The target was the bacterial divalent-cation tolerance protein CutA.

Target sequence: MSVNVILCTVPKYEVARNIALALVENNIAACVNIVPSVTSVYRWEGKTETDQECQLLIKTTAEKVEQAYLLVKSQHPYDVPEWLVIPNVDGSPEYLRWIQNQTRQTKDGPRKLIK

Starting nanobody sequence: QVQLVESGGGLVQPGGSLRLSCAASGFTFSKRGMNWYRQVPGQGLEWVTSIDTDGRTSYADSVKGRFTVSRDNPKSTVSLQMNSLKPEDTGVYYCMAKGYFPGGDYHWGQGTQVTVSS

The predicted pose of the binder on its target:
């Protein structure tokens, strides 16, 4: 029910695009923005590092966060990808409801298709 | 130096089977999760399957029940058994060794061609 936005960087655009498509096509996220070029600056082992990456903004509900993480982790080039959850995101009622509707999975999905 | 070399691709009829292999060297294989991707003509790169360091697997919906990924840590290989092949499985198949954290060293193989056609 609660709407969450998740930050996740991906080092390769084609992988980011595959992840975004999989999240949306499986109703795990309502929408994924891909910011195609971000510069990541950080310290690692005593050195300042700079990388070019893609930034995912994943719009979903609190109930889907764990399922989203498992999908992303399986396809992500890193075992410990960036995964920052911004919980309880407010917004227009119509947009929040749309996110909730797009991520709802019915029990009738597979059973309804059996005949 | 790190190398991933895929093999086992080829031409096969619909309904046939192939087994791909990815031989790894230059890193501690048993500590890396491994993925298979495929480049499908006209459709770009597609994730196919993953196998983690504990042997847990996951599959794209399009290949579930037909493909099986496995790893042999002593031999530093990951394999992909592909059964009931369809024309839409045609593409270049790549293995990838996952890095641990941003700035880490993830690696791609050079790919092996799989063609499914009568």
């Amino acid at each position: 029910m609660s709407v969450n936005v998740i930050l996740c960087t991906v080092p390769k655009y084609e992988v980011a695009r595959n992840i975004a498509l999989a999240l949306v096509e499986n109703n795990i996220a309502a929408c994924v923005n891909i910011v195609p070029s971000v510069t990541s600056v950080y310290r690692w082992e005593g050195k300042t590092e700079t990388d070019q990456e893609c930034q995912l903004l994943i719009k979903t509900t609190a109930e889907k966060v764990e399922q989203a993480y498992l999908l992303v982790k399986s396809q992500h080039p890193y075992d410990v990808p960036e995964w920052l959850v911004i919980p309880n995101v407010d917004g227009s009622p119509e947009y929040l409801r749309w996110i909730q509707n797009q991520t709802r999975q019915t029990k009738d999905g597979p059973r309804k298709l059996i005949k | 130096q790190v190398q991933l070399v895929e093999s086992g691709g080829g031409l096969v009829q619909p309904g046939g089977s192939l087994r791909l292999s990815c031989a790894a060297s230059g890193f501690t294989f048993s500590k890396r999760g491994m993925n298979w991707y495929r480049q499908v003509p006209g459709q770009g790169l597609e994730w196919v399957t993953s196998i983690d360091t504990d042997g847990r697997t996951s599959y794209a919906d399009s290949v579930k029940g037909r493909f099986t990924v496995s790893r042999d840590n002593p031999k530093s290989t990951v394999s992909l058994q592909m059964n009931s092949l369809k024309p839409e499985d045609t593409g270049v198949y790549y293995c990838m060794a996952k890095g641990y954290f941003p700035g880490g060293d993830y690696h791609w193989g050079q790919g092996t061609q799989v063609t499914v056609s009568s």

All structures and effects described here came from computational prediction rather than measurement, and real binding may differ.

The first round made the swap Lys98→Tyr in the nanobody's CDR3 loop (numbered sequentially along the chain). The lysine had formed a salt bridge with the target's Asp79, rested against Pro77 and Asp79, and hydrogen-bonded to the backbone of Lys73 and His76. The variant was predicted to bind far worse than its parent, the best design so far. It could not be placed reliably on the target, perhaps because a bulky, neutral ring suited this polar site poorly.

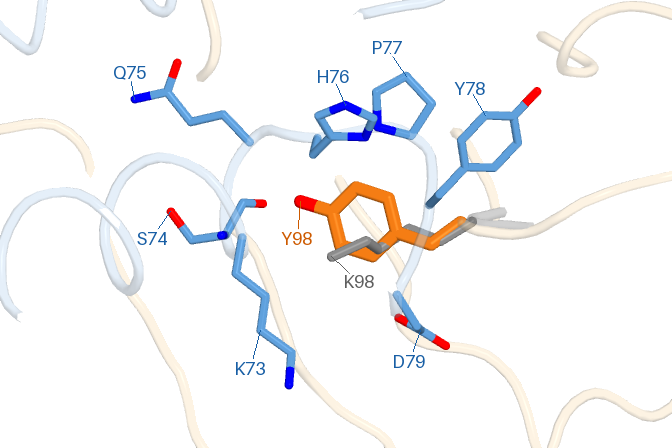
Lys98→Tyr overlaid on the parent's pose near target residues Lys73 to Asp79, with the old side chain gray, the new one orange and the target's residues blue. Each close-up shows one of several predicted models, with close polar atoms joined by dashes; a bond that most other predictions lack is treated as absent in the text.

The second round, Lys98→Phe, replaced the same lysine and its link to the target's Asp79. Again the modelled interaction got much weaker, and no trustworthy pose emerged. Phenylalanine offered neither a charge nor a side-chain hydrogen bond, which probably left the lysine's partners unsatisfied.

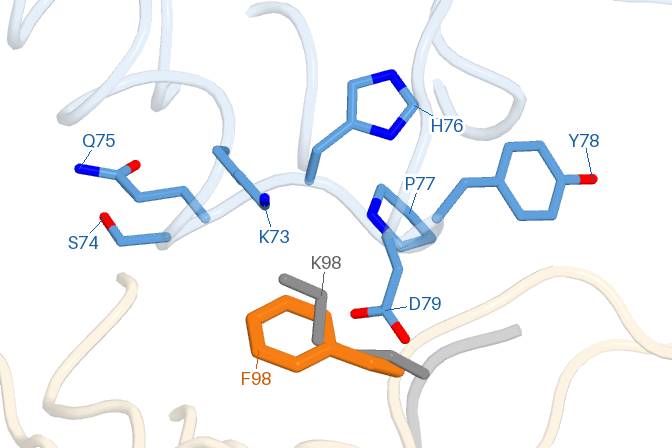
Lys98→Phe overlaid on the parent's pose beside the target's Lys73, His76, Pro77 and Asp79.

Next came Gly104→Asp, at a CDR3 position that only grazed the target's Tyr78. This swap was computed to be favorable, and the variant became the parent. The aspartate lay against the target's Trp44, while the binder's Lys98 gained contact with Tyr78 and its Gly103 gave up a backbone hydrogen bond to Tyr42. A small side chain seemed to help the loop settle against Trp44.

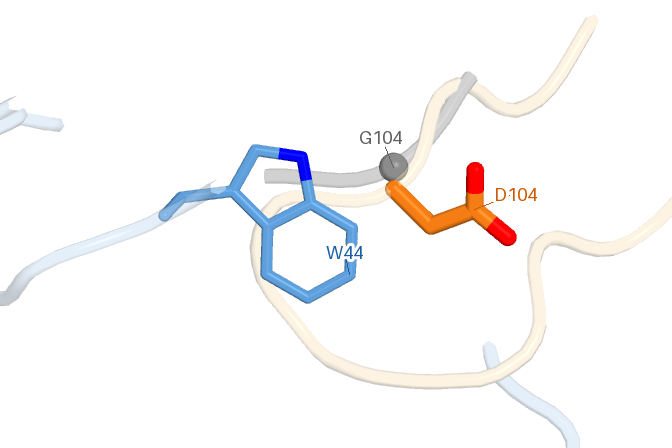
Gly104→Asp with the target's Trp44.

Further along CDR3, Tyr106→Asn replaced a ring that lay across the target's Pro11, Pro77 and Tyr78. The variant underperformed in silico. Asparagine only brushed Pro77 and Tyr78, and the binder's Lys98 lost its contact with Tyr78. A short polar group was probably a poor cover for this patch of rings.

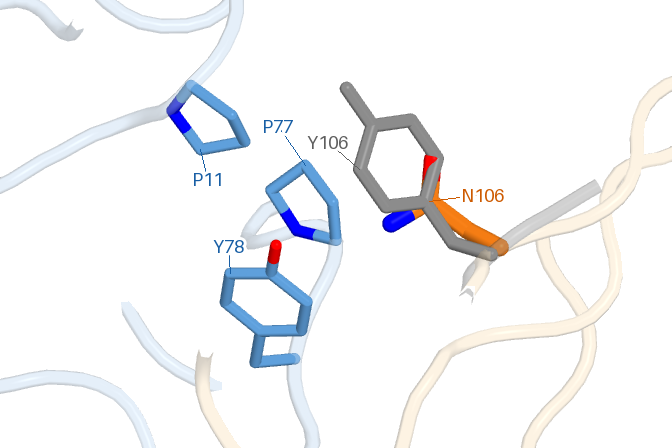
Tyr106→Asn with the target's Pro11, Pro77 and Tyr78.

The fifth round tried Gly103→Asn, where the parent's glycine now made a backbone hydrogen bond to the target's Trp44. Predicted binding got worse. Yet the asparagine hydrogen-bonded to Tyr42 and leaned on both Tyr42 and Trp44, so added contacts were no guide here. The loop may have needed a backbone shape that glycine adopts more easily.

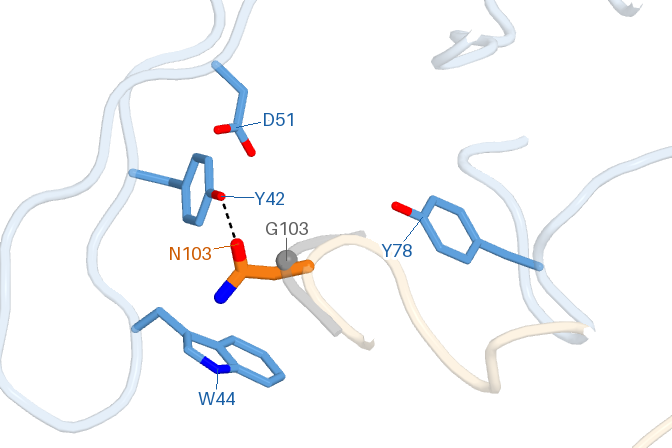
Gly103→Asn among the target's Tyr42, Trp44, Asp51 and Tyr78.

With Phe101→Asp, the swap fell on a CDR3 ring that touched the target's Trp44 and Val80. It was computed to be unfavorable. Aspartate still reached Trp44 but not Val80, and the binder's Tyr100 stopped resting on Asp79. Placing a charge against these nonpolar side chains was the likely cost.

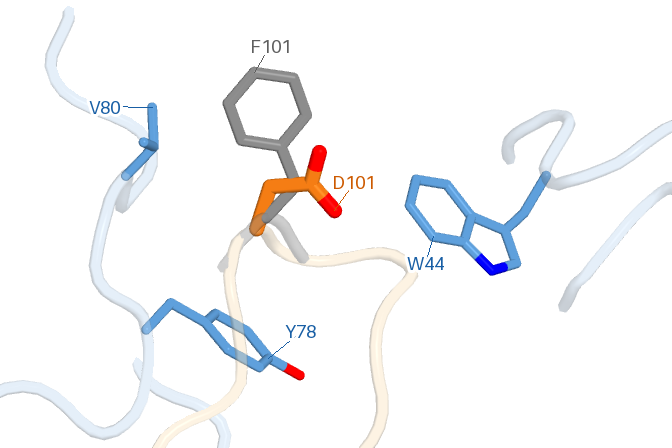
Phe101→Asp with the target's Trp44, Tyr78 and Val80.

Its neighbor came next, with Pro102→Arg. The proline had sat against the target's Tyr78. The arginine variant was predicted to bind better and took over as the parent, keeping Asp104. The new side chain lay along the target's Tyr42, hydrogen-bonded to Thr9, and formed salt bridges with Glu53 and Glu82. Its length and positive tip apparently engaged an acidic site that proline had left unused.

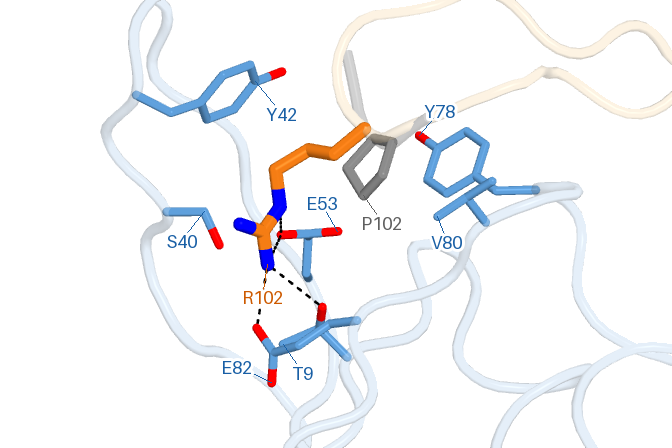
Pro102→Arg among the target's Thr9, Tyr42, Glu53, Tyr78 and Glu82.

Arg102→Asp then reversed the charge that paired with the target's Glu53 and Glu82. The modelled interaction got far weaker. The arginine's contacts disappeared, and the aspartate sat close to Glu53, where like charges would be expected to repel. A new backbone hydrogen bond from the binder's Asp104 to the target's Tyr78 did not make up for that.

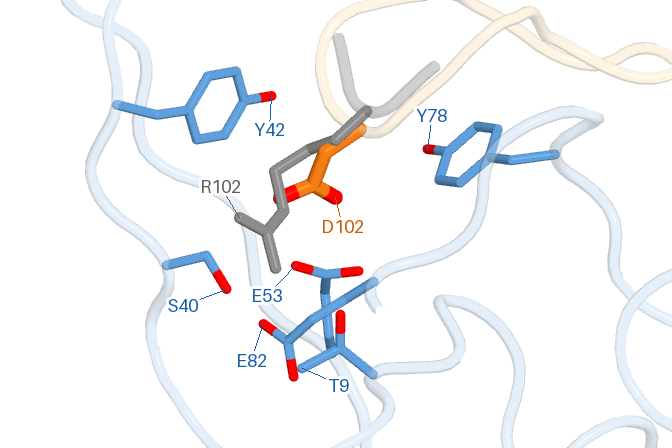
Arg102→Asp near the target's Thr9, Tyr42, Glu53 and Glu82.

The ninth round, Tyr106→Asp, returned to the ring covering the target's Pro11, Pro77 and Tyr78. This variant underperformed by a wide margin in silico. Aspartate hardly reached Pro77, and changes spread across the interface. The binder's Arg32 and Gly33 engaged Asp79 and its Arg102 met Ser40, but Asn35, Tyr37 and Leu45 lost their respective contacts with the target's Ser74, Gln75 and Glu14. A charge on the largely nonpolar patch may have shifted the whole nanobody.

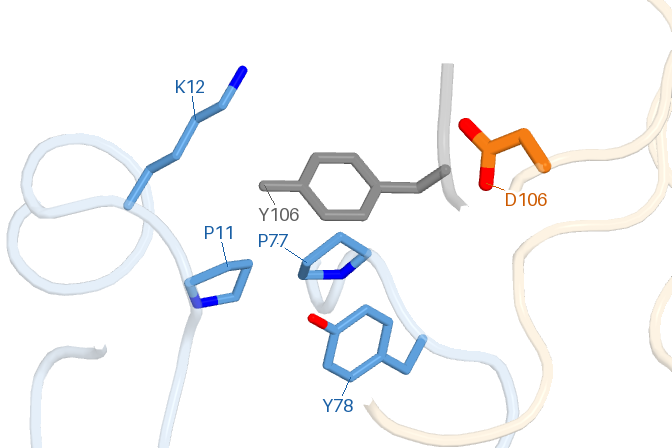
Tyr106→Asp with the target's Pro11, Lys12, Pro77 and Tyr78.

Tyr106→Leu offered the same target trio, Pro11, Pro77 and Tyr78, a nonpolar branch in place of the ring. It was predicted to bind worse. Leucine kept touching all of them, but the binder's Asn35 and Ser50 lost contacts with Ser74, as did Lys98 with Tyr78. Greasiness alone was evidently insufficient, and shape may have mattered for seating the rest of the binder.

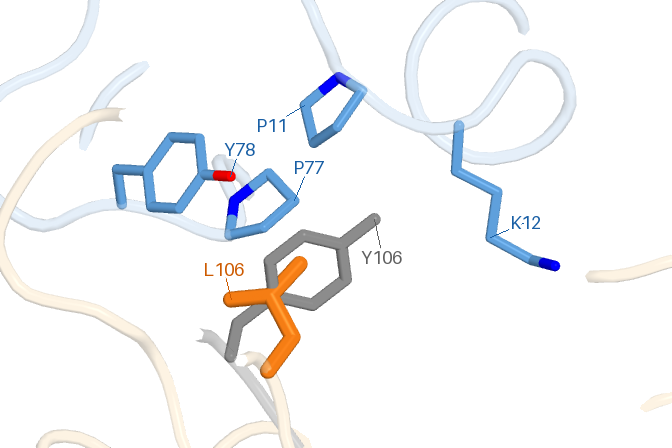
Tyr106→Leu against the target's Pro11, Pro77 and Tyr78.

Tyr106→Arg put a long, charged side chain where tyrosine met those same target residues. The swap was computed to be unfavorable. Arginine preserved the packing and added a hydrogen bond to Tyr78, although the binder's Trp108 came away from Val15. The local contacts did not explain the result, but restraining so flexible a side chain could have carried a cost.

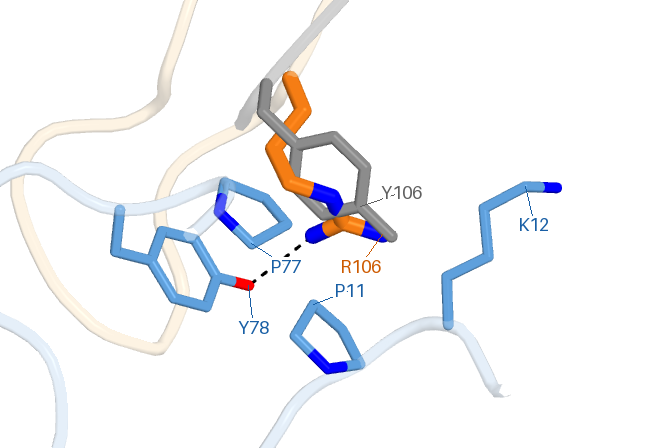
Tyr106→Arg beside the target's Pro11, Lys12, Pro77 and Tyr78.

In round twelve, Phe101→Leu replaced the ring touching the target's Trp44 and Val80. Predicted binding was essentially unchanged, and the parent stayed. Leucine held on to Val80 without packing against Trp44, suggesting that this position could do without an aromatic ring if it remained nonpolar.

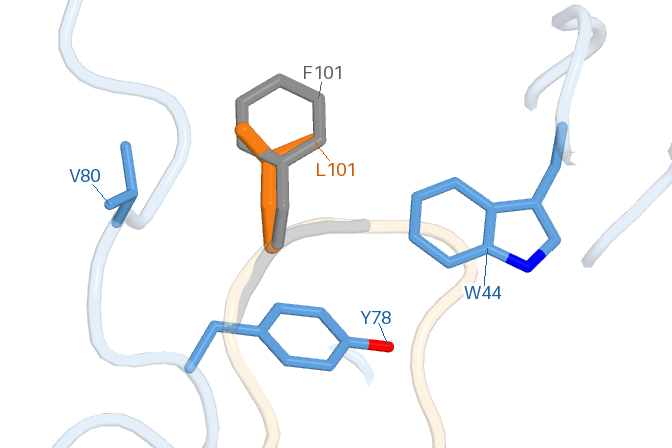
Phe101→Leu with the target's Trp44, Tyr78 and Val80.

Arg102→Ser shortened the side chain that reached the target's Thr9, Tyr42, Glu53 and Glu82. The variant was predicted to bind much worse. Serine only skimmed the surrounding residues, and the binder's Lys98 lost contact with Tyr78. Since serine brought no negative charge, losing the arginine's reach and salt bridges appeared very costly even without repulsion.

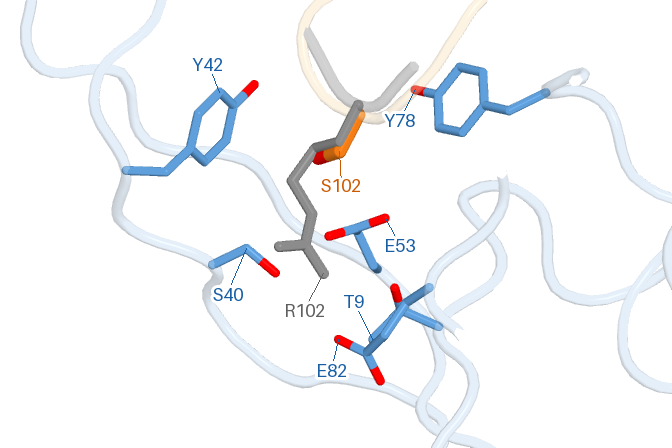
Arg102→Ser near the target's Thr9, Tyr42, Glu53 and Glu82.

Round fourteen repeated Tyr106→Asn, now in the parent carrying Arg102, with the tyrosine still lying on the target's Pro11, Pro77 and Tyr78. Once more the modelled interaction got weaker. This time asparagine rested on Pro77 and hydrogen-bonded to its backbone, and the binder's Leu45 gained contact with Lys12. Those gains seemingly could not offset leaving Pro11 and Tyr78 uncovered.

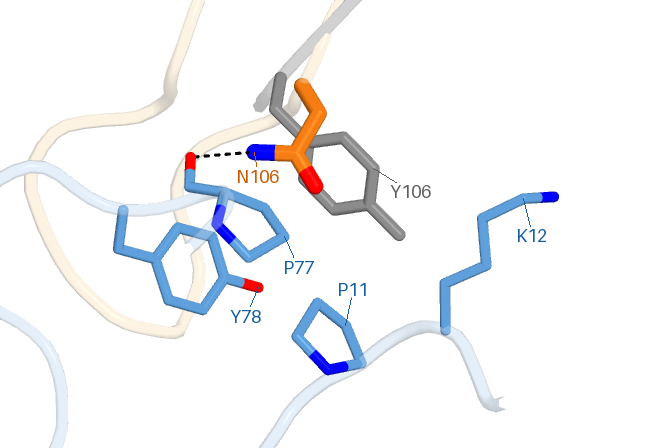
Tyr106→Asn in the Arg102 parent, with the target's Pro11, Lys12, Pro77 and Tyr78.

Lys98→His revisited the lysine that paired with the target's Asp79, touched Pro77 and Tyr78, and bonded to the backbone of Lys73 and His76. The variant performed on a par with the parent in silico and was not adopted. Histidine hydrogen-bonded to Asp79 and the His76 backbone, and lay against Pro77 and Asp79. The binder's Asn35 and Trp47 also gained hydrogen bonds, to Gln75 and Asn18 respectively. A compact polar ring could apparently stand in for the salt bridge where larger rings had not.

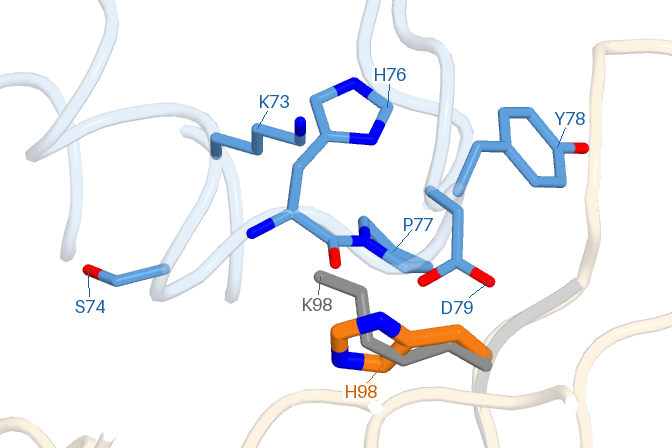
Lys98→His with the target's Lys73, His76, Pro77 and Asp79.

Gly103→Ser added a small side chain to the residue whose backbone bonded to the target's Trp44. This was computed to be unfavorable. Serine made hydrogen bonds with Asp51 and Tyr78, but the binder's Lys98 left Tyr78, and its Arg102 traded the target's Thr9 and Glu53 for new interactions with Tyr42, Trp44 and Glu49. As with asparagine, replacing glycine may have disturbed the loop, here redirecting the arginine.

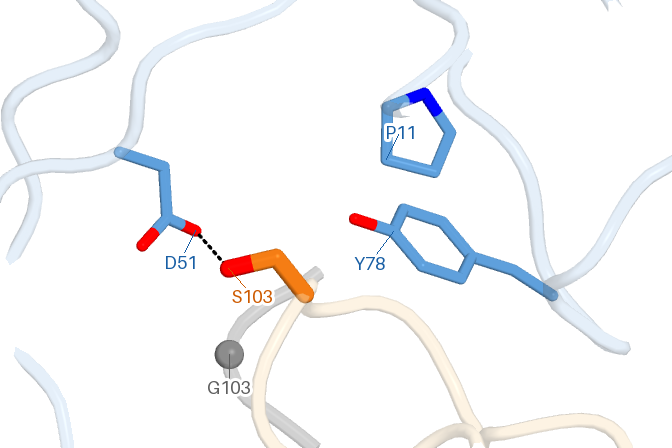
Gly103→Ser near the target's Pro11, Asp51 and Tyr78, with the old binder overlaid on the new pose.

Phe101→Ile brought another side chain to the spot where phenylalanine met the target's Trp44 and Val80. The variant outperformed the parent in silico and replaced it, carrying Asp104 and Arg102 forward. Isoleucine touched the same target residues, so the contacts alone did not account for the gain. Its branch close to the backbone may have fitted more snugly, and unlike leucine it kept Trp44.

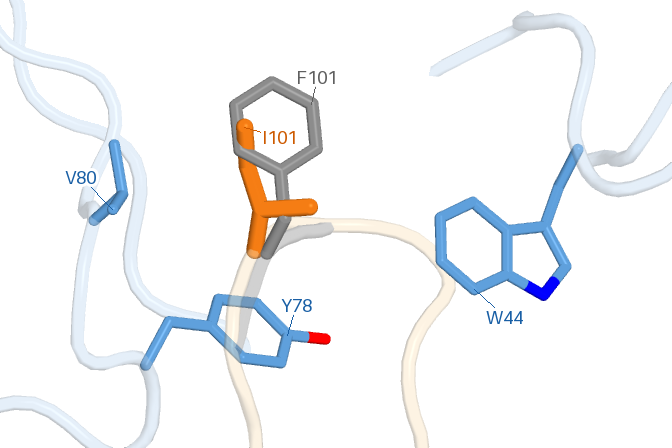
Phe101→Ile with the target's Trp44, Tyr78 and Val80.

In that new parent, Tyr106→Pro exchanged the ring spanning the target's Pro11, Pro77 and Tyr78. The modelled interaction stayed about as strong, and tyrosine was retained. Proline packed against Pro77 and Tyr78 while giving up Pro11. Its rigidity may have compensated for its size, which would suggest that a well-held ring mattered more than aromaticity.

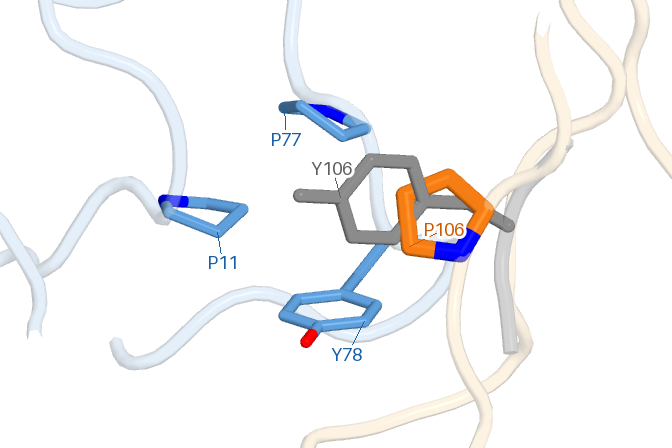
Tyr106→Pro with the target's Pro11, Pro77 and Tyr78.

Asp104→Trp enlarged the residue that lay against the target's Trp44. The variant was predicted to bind far worse. The new tryptophan did not stack on Trp44 and only grazed Tyr78, while the binder's Lys98 lost its contact with Tyr78. The large ring probably could not fit where the aspartate had.

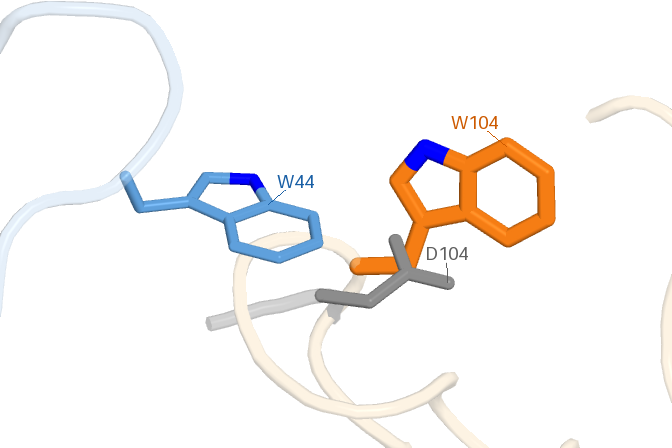
Asp104→Trp with the target's Trp44.

The best design overall therefore combined Gly104→Asp, Pro102→Arg and Phe101→Ile. It had a confidently modelled interface and was predicted to bind far better than the starting nanobody.

Final sequence: QVQLVESGGGLVQPGGSLRLSCAASGFTFSKRGMNWYRQVPGQGLEWVTSIDTDGRTSYADSVKGRFTVSRDNPKSTVSLQMNSLKPEDTGVYYCMAKGYIRGDDYHWGQGTQVTVSS

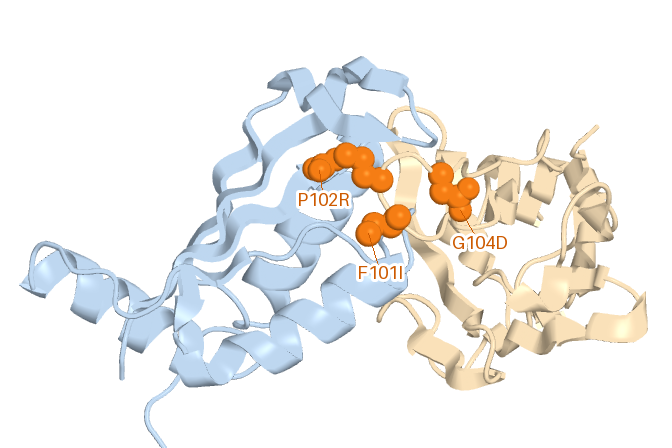
The whole final complex, with the target pale blue, the binder pale orange and the side chains that differ from the start as orange spheres.

Taken together, the predictions favored a CDR3 loop fitted around the target's Pro77 to Val80 stretch and reaching toward its strands. Binder position 102 wanted a long, positive side chain, with arginine engaging the target's Glu53 and Glu82. Position 98 needed a hydrogen-bonding partner for Asp79 and the nearby backbone, either lysine or histidine. Position 101 preferred a nonpolar residue against Trp44 and Val80, with isoleucine the best of those tried. Glycine suited 103, aspartate suited 104, and tyrosine or proline served at 106 over the target's Pro77 and Tyr78.

Other contacts supported the interface but were never tested by a swap. The binder's Gly99 and Tyr100 paired backbone to backbone with the Pro77 to Val80 stretch, and Met96 rested on Pro77. Its Asn35, Tyr37, Trp47 and Ser50 held the target's Ser74 and Gln75, while Tyr37, Leu45 and Trp108 met the region from Lys12 to Asn18.

The predictions argued against phenylalanine or tyrosine at 98, aspartate at 101, a short or acidic residue at 102, even small additions at 103, and great bulk at 104. At 106, they disfavored short polar residues as well as leucine and arginine. Extra hydrogen bonds alone did not ensure better predicted binding, especially when the rest of the nanobody lost contacts to make them.